User: The site on this Type I neck protein is a mostly helical, oily surface bordered by acidic and amide side chains. How does a binder cover the first while accommodating the second? The starting point is a 70-residue minibinder.

Target: MKAELNFNNCFFEISEMIGKIPNNIAANEEDALDKMAVVVKRNVESRLNRSSLDDDAKNYDGSKPYKHMKDDVKYSVSRDRSDGLYAKIQGGKKTGYKWKFLNDGTVKNGKIHTRATHFMDFSLKDSEHDIEIIINNTINKSM

Starting binder: MSVEEKVEEALEKTKDMSDKNQAKELLKIGMKALFKAAIAEGEKKRKKKLKEAKKLAKELAEEALEIYNQ

This is the structural model for those sequences.
Amino acid sequence: MKAELNFNNCFFEISEMIGKIPNNIAANEEDALDKMAVVVKRNVESRLNRSSLDDDAKNYDGSKPYKHMKDDVKYSVSRDRSDGLYAKIQGGKKTGYKWKFLNDGTVKNGKIHTRATHFMDFSLKDSEHDIEIIINNTINKSM
Amino acid sequence: MSVEEKVEEALEKTKDMSDKNQAKELLKIGMKALFKAAIAEGEKKRKKKLKEAKKLAKELAEEALEIYNQ
């Protein structure tokens, strides 16, 4: 239901093998993943627009002031027991439910009501070059 | 291109580097491939590309380990 972007630490997949080479990759991987998550968050924000609704409008839960999706993009870096570190980018409590509808579009009475934006996939694509730079810098710093 | 062909291409592109620099570049290539696969559009395509990228990254890491330990 609630849409989110997530990706695993790239280094986890080969961690056993890189442990056999003198390196500090393990010491730097959390910082690298945090930087990657910030890049994705900023690119998601760039693809979201504020609506014309003002502070007097109500959020879904009835509260005020109205919170726009652009202003409510969150990220976290967490450790999973089986997969190591991963990043997650998602909408906050008041706006996250909108992500699927904006990304995928909606249908009403068998007809397209709103068009899919695919903002989530495009935001990841936008991030590719900067994340490659982070990978380069992390390996250079660690070896 | 097959994973084997990609490994050969990476080795050829990096052959004139020092052992340390060649090892680093092979690891970078593998890590970038993993990320690129992770952001591929479509769940089915993403899963297939991740499997291929994982194989590539592991083989490049094996080559890097051999080069670094010479």

Model: In general, it has to bury nonpolar surface without stranding polar groups. All structures and binding outcomes here are computed predictions, not measurements.

User: Binder Lys24, in helix 2, lies against target Ile139, Asn140 and Met143, and binder Lys36 meets target Glu128. Give a verdict on K24V with K36R: tighter, looser or the same?

Model: Much looser, by prediction. Val24 hardly reaches those partners, although Arg36 forms a salt bridge with target Glu132. Valine's short reach and low helix propensity may contribute.

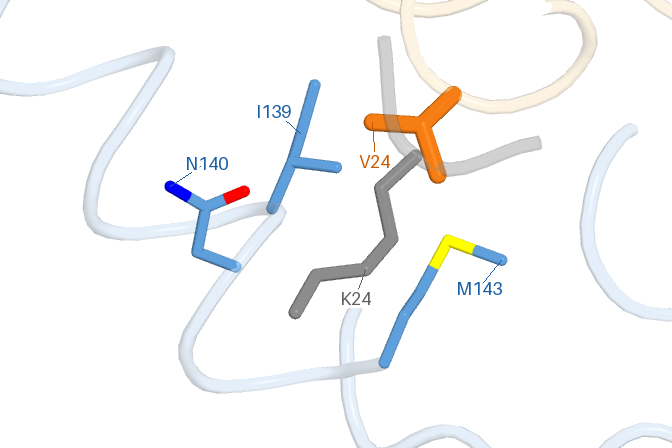
K24V near target Ile139, Asn140 and Met143, with the old side chain gray, the new one orange and target residues blue. Only one of the repeated predictions is pictured each time, with dashes for its possible hydrogen bonds; only those that persist from model to model count as bonds in the text.

User: Binder Lys20 hydrogen-bonds to the backbone of target Met143, and binder Leu27 touches target Ile18 and Met143. What are K20D and L27R likely to do to binding?

Model: Likely diminish it greatly. The modelled pose shifts, Asp20 has no stable partner, and Arg27 lies against target Ile139 and Met143. A charge probably suits that oily patch poorly.

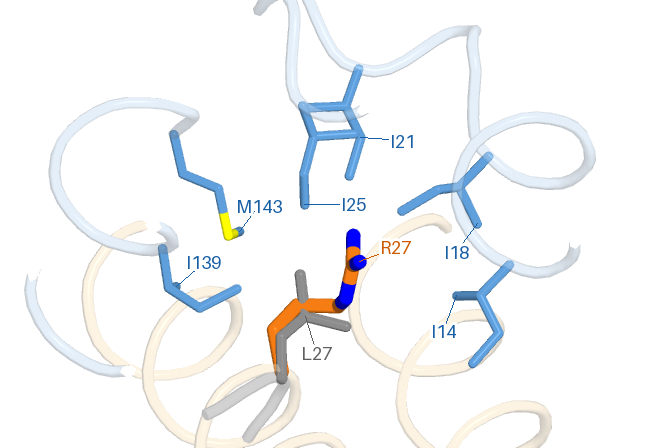
L27R among target Ile14, Ile18, Ile139 and Met143.

User: Binder Glu41, in a loop, sits near the like charge of target Asp121. Does E41K, together with K20R, weaken binding?

Model: No, predicted binding looks unaffected, so the start remains the running best. Arg20 keeps the backbone hydrogen bond, and Lys41 touches target Asp121. Removing the repulsion brings no evident gain in this pairing.

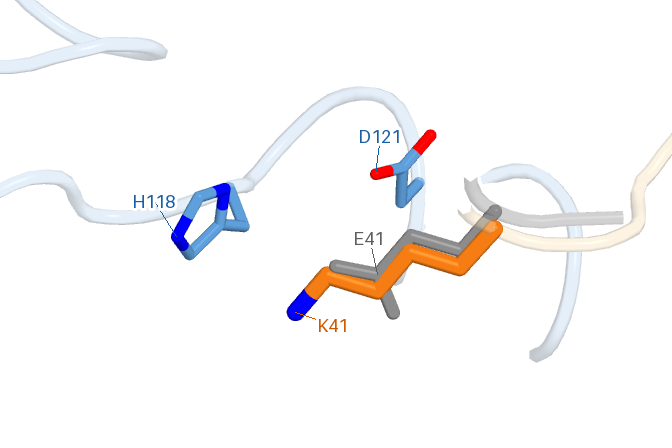
E41K beside target His118 and Asp121.

User: Binder Met31 nestles among target Cys10, Phe11, Ile14, Ile135 and Ile139. What is the verdict on M31I with K24I?

Model: Far looser in the model. Ile31 loses target Cys10, Ile24 retains only target Met143, and binder Lys32 trades its hydrogen bond to target Asn136 for a salt bridge. Branched isoleucine may fit this hollow less well than flexible methionine.

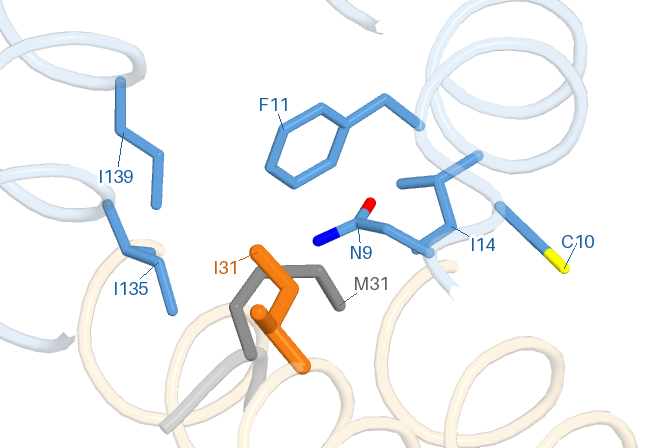
M31I among target Cys10, Phe11, Ile14, Ile135 and Ile139.

User: Binder Lys28 lies along target Asn136 and Ile139 and hydrogen-bonds to Asn140. In helix 3, binder Tyr68 covers target Ile21 and Pro22. How are K28R and Y68K likely to affect binding?

Model: They are predicted to diminish it sharply. The pose moves, Arg28 lacks the hydrogen bond, and Lys68 only grazes the target. Losing either the polar link or the aromatic cover could be costly.

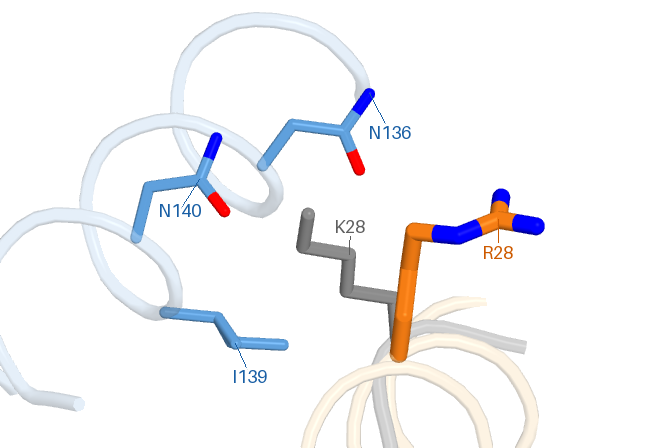
K28R beside target Asn136, Ile139 and Asn140.

User: Back to binder Lys24, by target Ile139, Asn140 and Met143, and binder Glu41, by target Asp121. Do K24A and E41Y weaken binding?

Model: Yes, the predicted loss is large. Ala24 reaches only target Met143, and Tyr41 scarcely meets Asp121. Binder Leu27 and Met31 also lose target Ile18 and Ile135 respectively, suggesting a less snug helix 2.

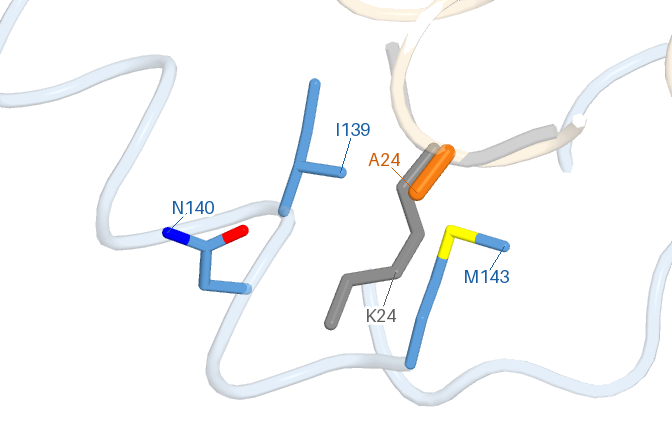
K24A near target Ile139, Asn140 and Met143.

User: Binder Glu62 rests on target Met17, and binder Lys28 bonds to target Asn140. Is the mutant with K28I and E62K tighter, looser or the same?

Model: Looser, as computed. Ile28 still touches target Asn136 and Ile139, but its side chain cannot hydrogen-bond, and Lys62 finds no lasting partner. Either loss might explain the result.

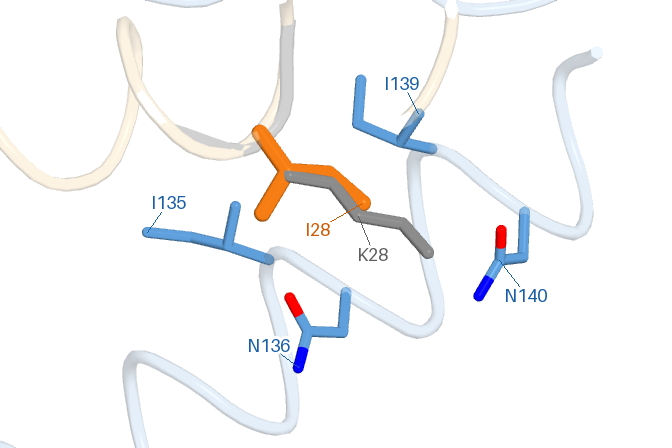
K28I beside target Ile135, Asn136, Ile139 and Asn140.

User: What is K28I likely to do alongside E41L, which removes the binder's acid near target Asp121?

Model: Likely diminish binding. The predicted pose is a different one, with Leu41 among target Val40, Val44, Ile89, Met120 and Leu124, and Ile28 almost out of contact. The new oily contacts apparently don't repay leaving the original arrangement.

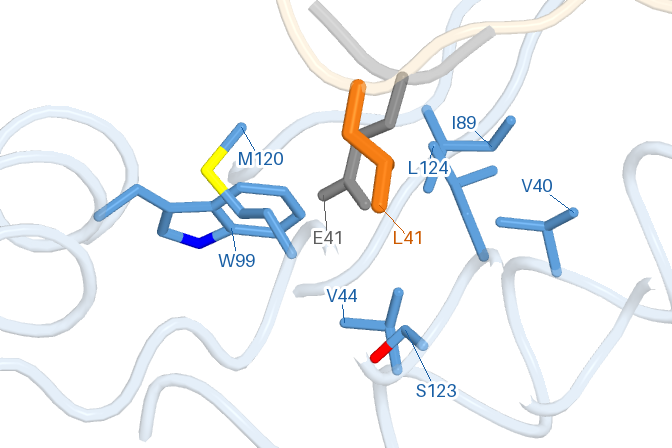
E41L among target Val40, Val44, Ile89, Met120 and Leu124, with the old binder laid onto the new pose.

User: Binder Ile39 touches target Leu124 and Glu128, while binder Lys24 spans target Ile139, Asn140 and Met143. Do K24I and I39M weaken binding?

Model: No, they are predicted to strengthen it, and this mutant becomes the running best. Met39 reaches target Phe7, Leu124 and Ile131, while binder Phe35 leaves Ile131 and gains target Phe11, Leu33 and Met36. Ile24 touches only target Met143, and binder Lys20 loses its hydrogen bond. Methionine's reach may let the neighbouring ring settle deeper, though neither change is tested alone.

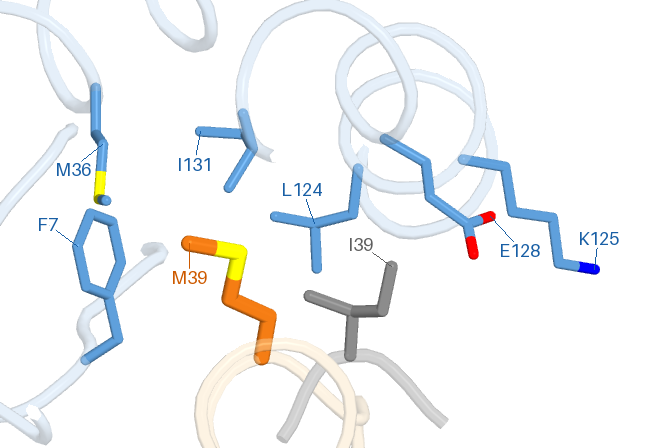
I39M among target Phe7, Leu124, Glu128 and Ile131.

User: With both changes carried forward, binder Phe35 contacts target Phe7, Cys10, Phe11, Leu33, Met36 and Ile135, and binder Glu41 touches target Asp121. Your verdict on F35L with E41D?

Model: Much looser than the running best, by prediction. Leu35 meets only target Ile131 and Ile135, binder Met39 loses target Phe7 and Ile131, and Asp41 keeps the repulsion. Leucine is probably too small to replace the ring.

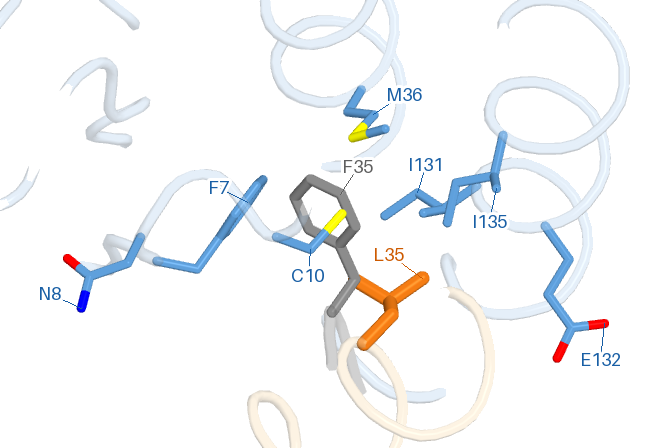
F35L among target Phe7, Cys10, Met36, Ile131 and Ile135.

User: At those same binder positions, what are F35N and E41Y likely to do?

Model: The model has them diminishing binding greatly. Asn35 retains only target Ile135, while Tyr41 lies against target Met120 and Asp121. A small polar amide seems a poor filling for a hydrophobic pocket.

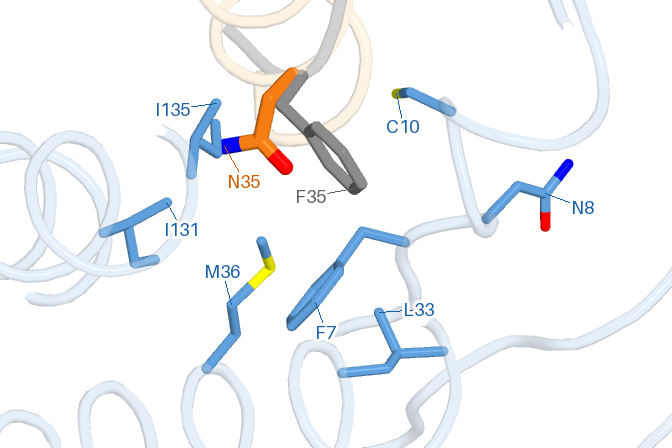
F35N among target Phe7, Leu33, Met36 and Ile135.

User: Binder Ala64 just brushes target Ile21, and binder Lys28 still bonds to target Asn140. Do K28H and A64F weaken binding?

Model: Yes, severely, in the prediction. No reliable placement of the binder emerges, so contacts can't explain why.

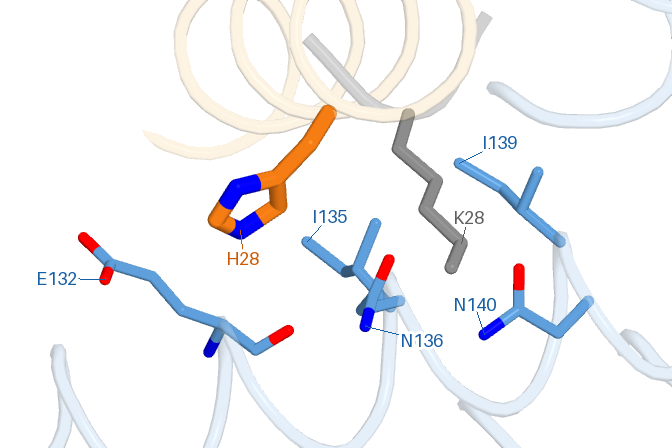
K28H near target Asn136, Ile139 and Asn140.

User: Binder Leu34 sits on target Cys10 and Ile14, and binder Ala38 skims target Asn6, Phe7 and Cys10. Tighter, looser or the same with L34W and A38V?

Model: Looser, as modelled. Trp34 keeps target Cys10 and hydrogen-bonds to the backbone of target Phe7, a residue that Val38 also touches. However, binder Met31 loses target Ile135, and binder Met39 loses target Phe7 and Ile131. The added bulk may disturb its neighbours' fit.

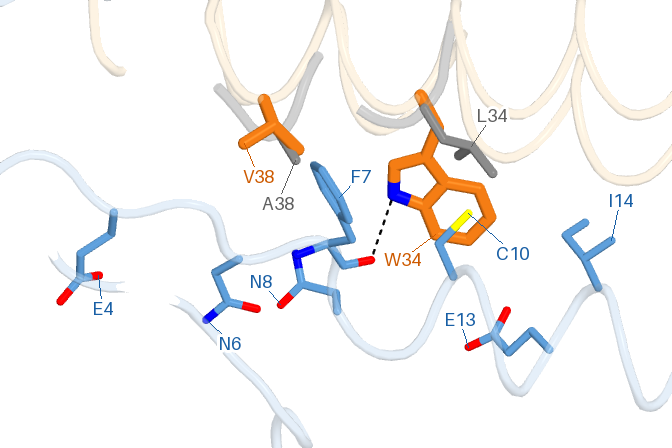
L34W and A38V near target Asn6, Phe7, Cys10 and Ile14.

User: Binder Glu41 still adjoins target Asp121, while binder Glu62 now has no consistent partner. What should E41Q with E62K do to binding?

Model: Likely enhance it, the prediction says, so both changes join the running best. Gln41 lies against target Leu5 and Leu124, and Lys62 has no regular contact. A neutral amide plausibly relieves repulsion, and a more positive binder may suit this acidic site, but the contributions can't be separated.

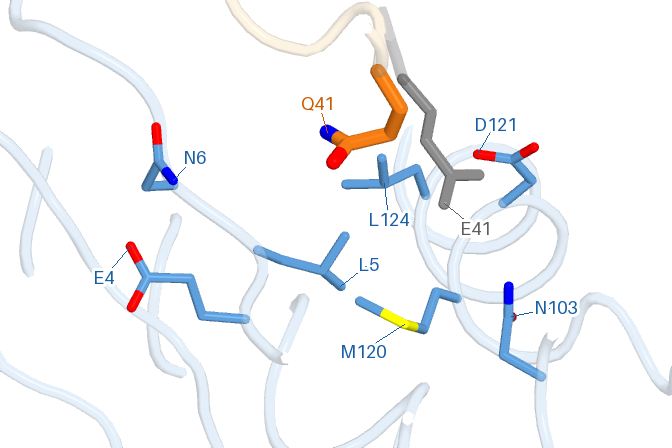
E41Q among target Leu5, Asp121 and Leu124.

User: Binder Lys32 runs along target Glu132 and Ile135 and hydrogen-bonds to Asn136. Binder Leu34 now touches target Cys10, Glu13 and Ile14. Do K32E and L34V weaken binding?

Model: Yes, by a wide computed margin. Glu32 keeps only target Glu132, and Val34 only target Cys10. Placing acid against acid and shortening an oily side chain may both hurt, despite a new salt bridge from binder Lys36 to target Glu132.

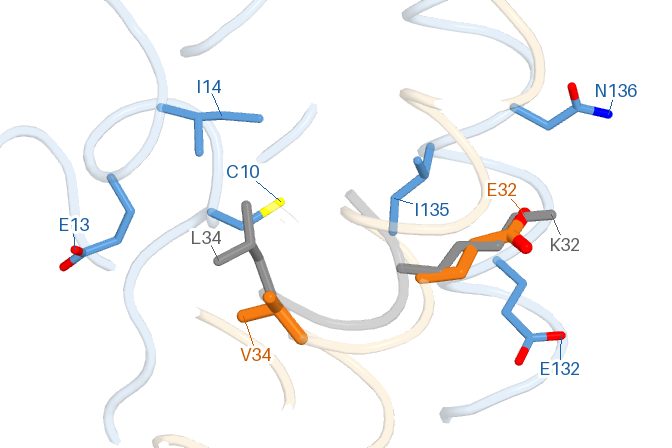
K32E and L34V near target Cys10, Ile14, Glu132 and Asn136.

User: Binder Leu27 contacts target Ile14, Ile18 and Met143, and binder Leu65 covers target Ile21. What is the verdict on L27Y with L65S?

Model: Predicted to be far looser. Tyr27 exchanges target Met143 for Ile25, and Ser65 makes only glancing contact. Binder Met31, Phe35 and Met39 also lose contacts. The larger ring may unsettle helix 2, while serine probably leaves oily surface uncovered.

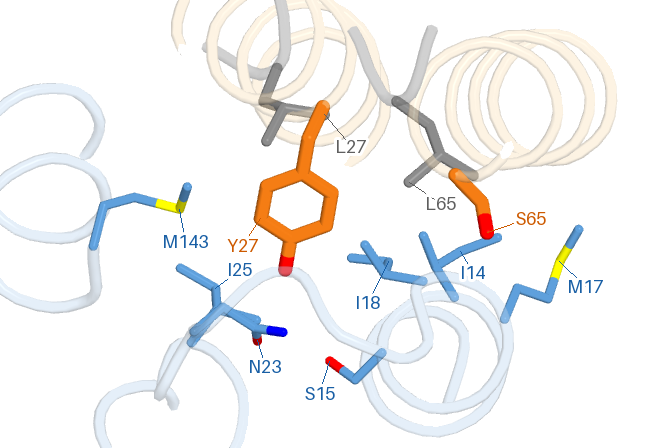
L27Y and L65S near target Ile14, Met17, Ile18, Ile25 and Met143.

User: Binder Phe35 occupies its pocket around target Phe11, Leu33 and Met36, and binder Met39 touches target Phe7, Leu124 and Ile131. What are F35P and M39Q likely to do?

Model: Binding is expected to fall steeply. The binder shifts, Pro35 meets only target Ile131 and Ile135, and Gln39 only target Leu124. Proline may distort the helix as well as vacate the pocket, and glutamine is more polar than methionine.

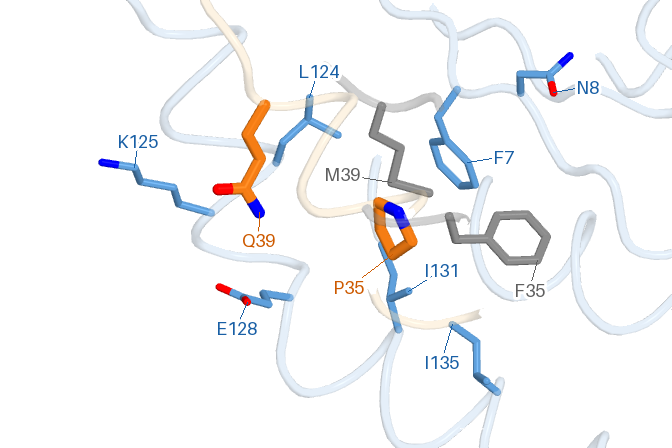
F35P and M39Q among target Phe7, Leu124, Ile131 and Ile135.

User: Which design is best overall?

Model: The mutant carrying K24I, I39M, E41Q and E62K. It is predicted to bind far better than the start, with a confidently modelled interface.

Final binder: MSVEEKVEEALEKTKDMSDKNQAIELLKIGMKALFKAAMAQGEKKRKKKLKEAKKLAKELAKEALEIYNQ

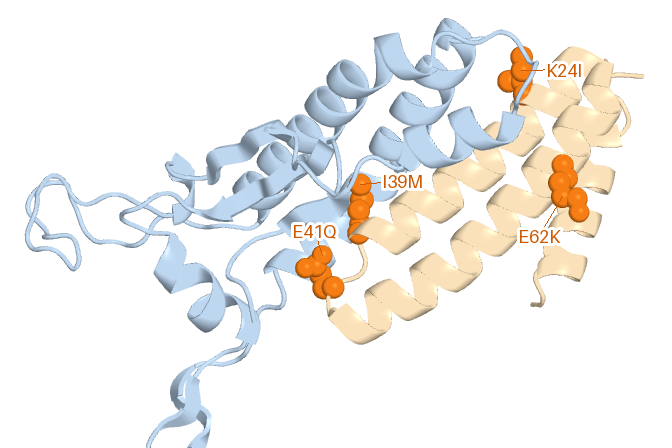
The final complex, with the target pale blue, the binder pale orange and side chains that differ from the start as orange spheres.

User: So what does this target want from a binder?

Model: The predictions favor a hydrophobic stripe along binder helix 2: leucines at 27 and 34, flexible methionines at 31 and 39, and an aromatic ring at 35 reaching target Phe7, Phe11, Leu33 and Met36. Beside it, binder Lys28 and Lys32 lay their carbon chains on the surface and hydrogen-bond to target Asn140 and Asn136. From helix 3, binder Leu65 and Tyr68 cover target Ile21, and binder Lys54 pairs with target Glu13. The favored binder also has Ile24 against target Met143, a neutral Gln41 in the loop and a lysine at 62.

Because the changes come in pairs, each single-position preference is an inference. The predictions argue against shrinking Phe35, replacing Lys28, branching at 31, putting an acid at 32, adding bulk at 27, 34 or 38, and introducing charged or small polar side chains where the binder covers the target's oily surface.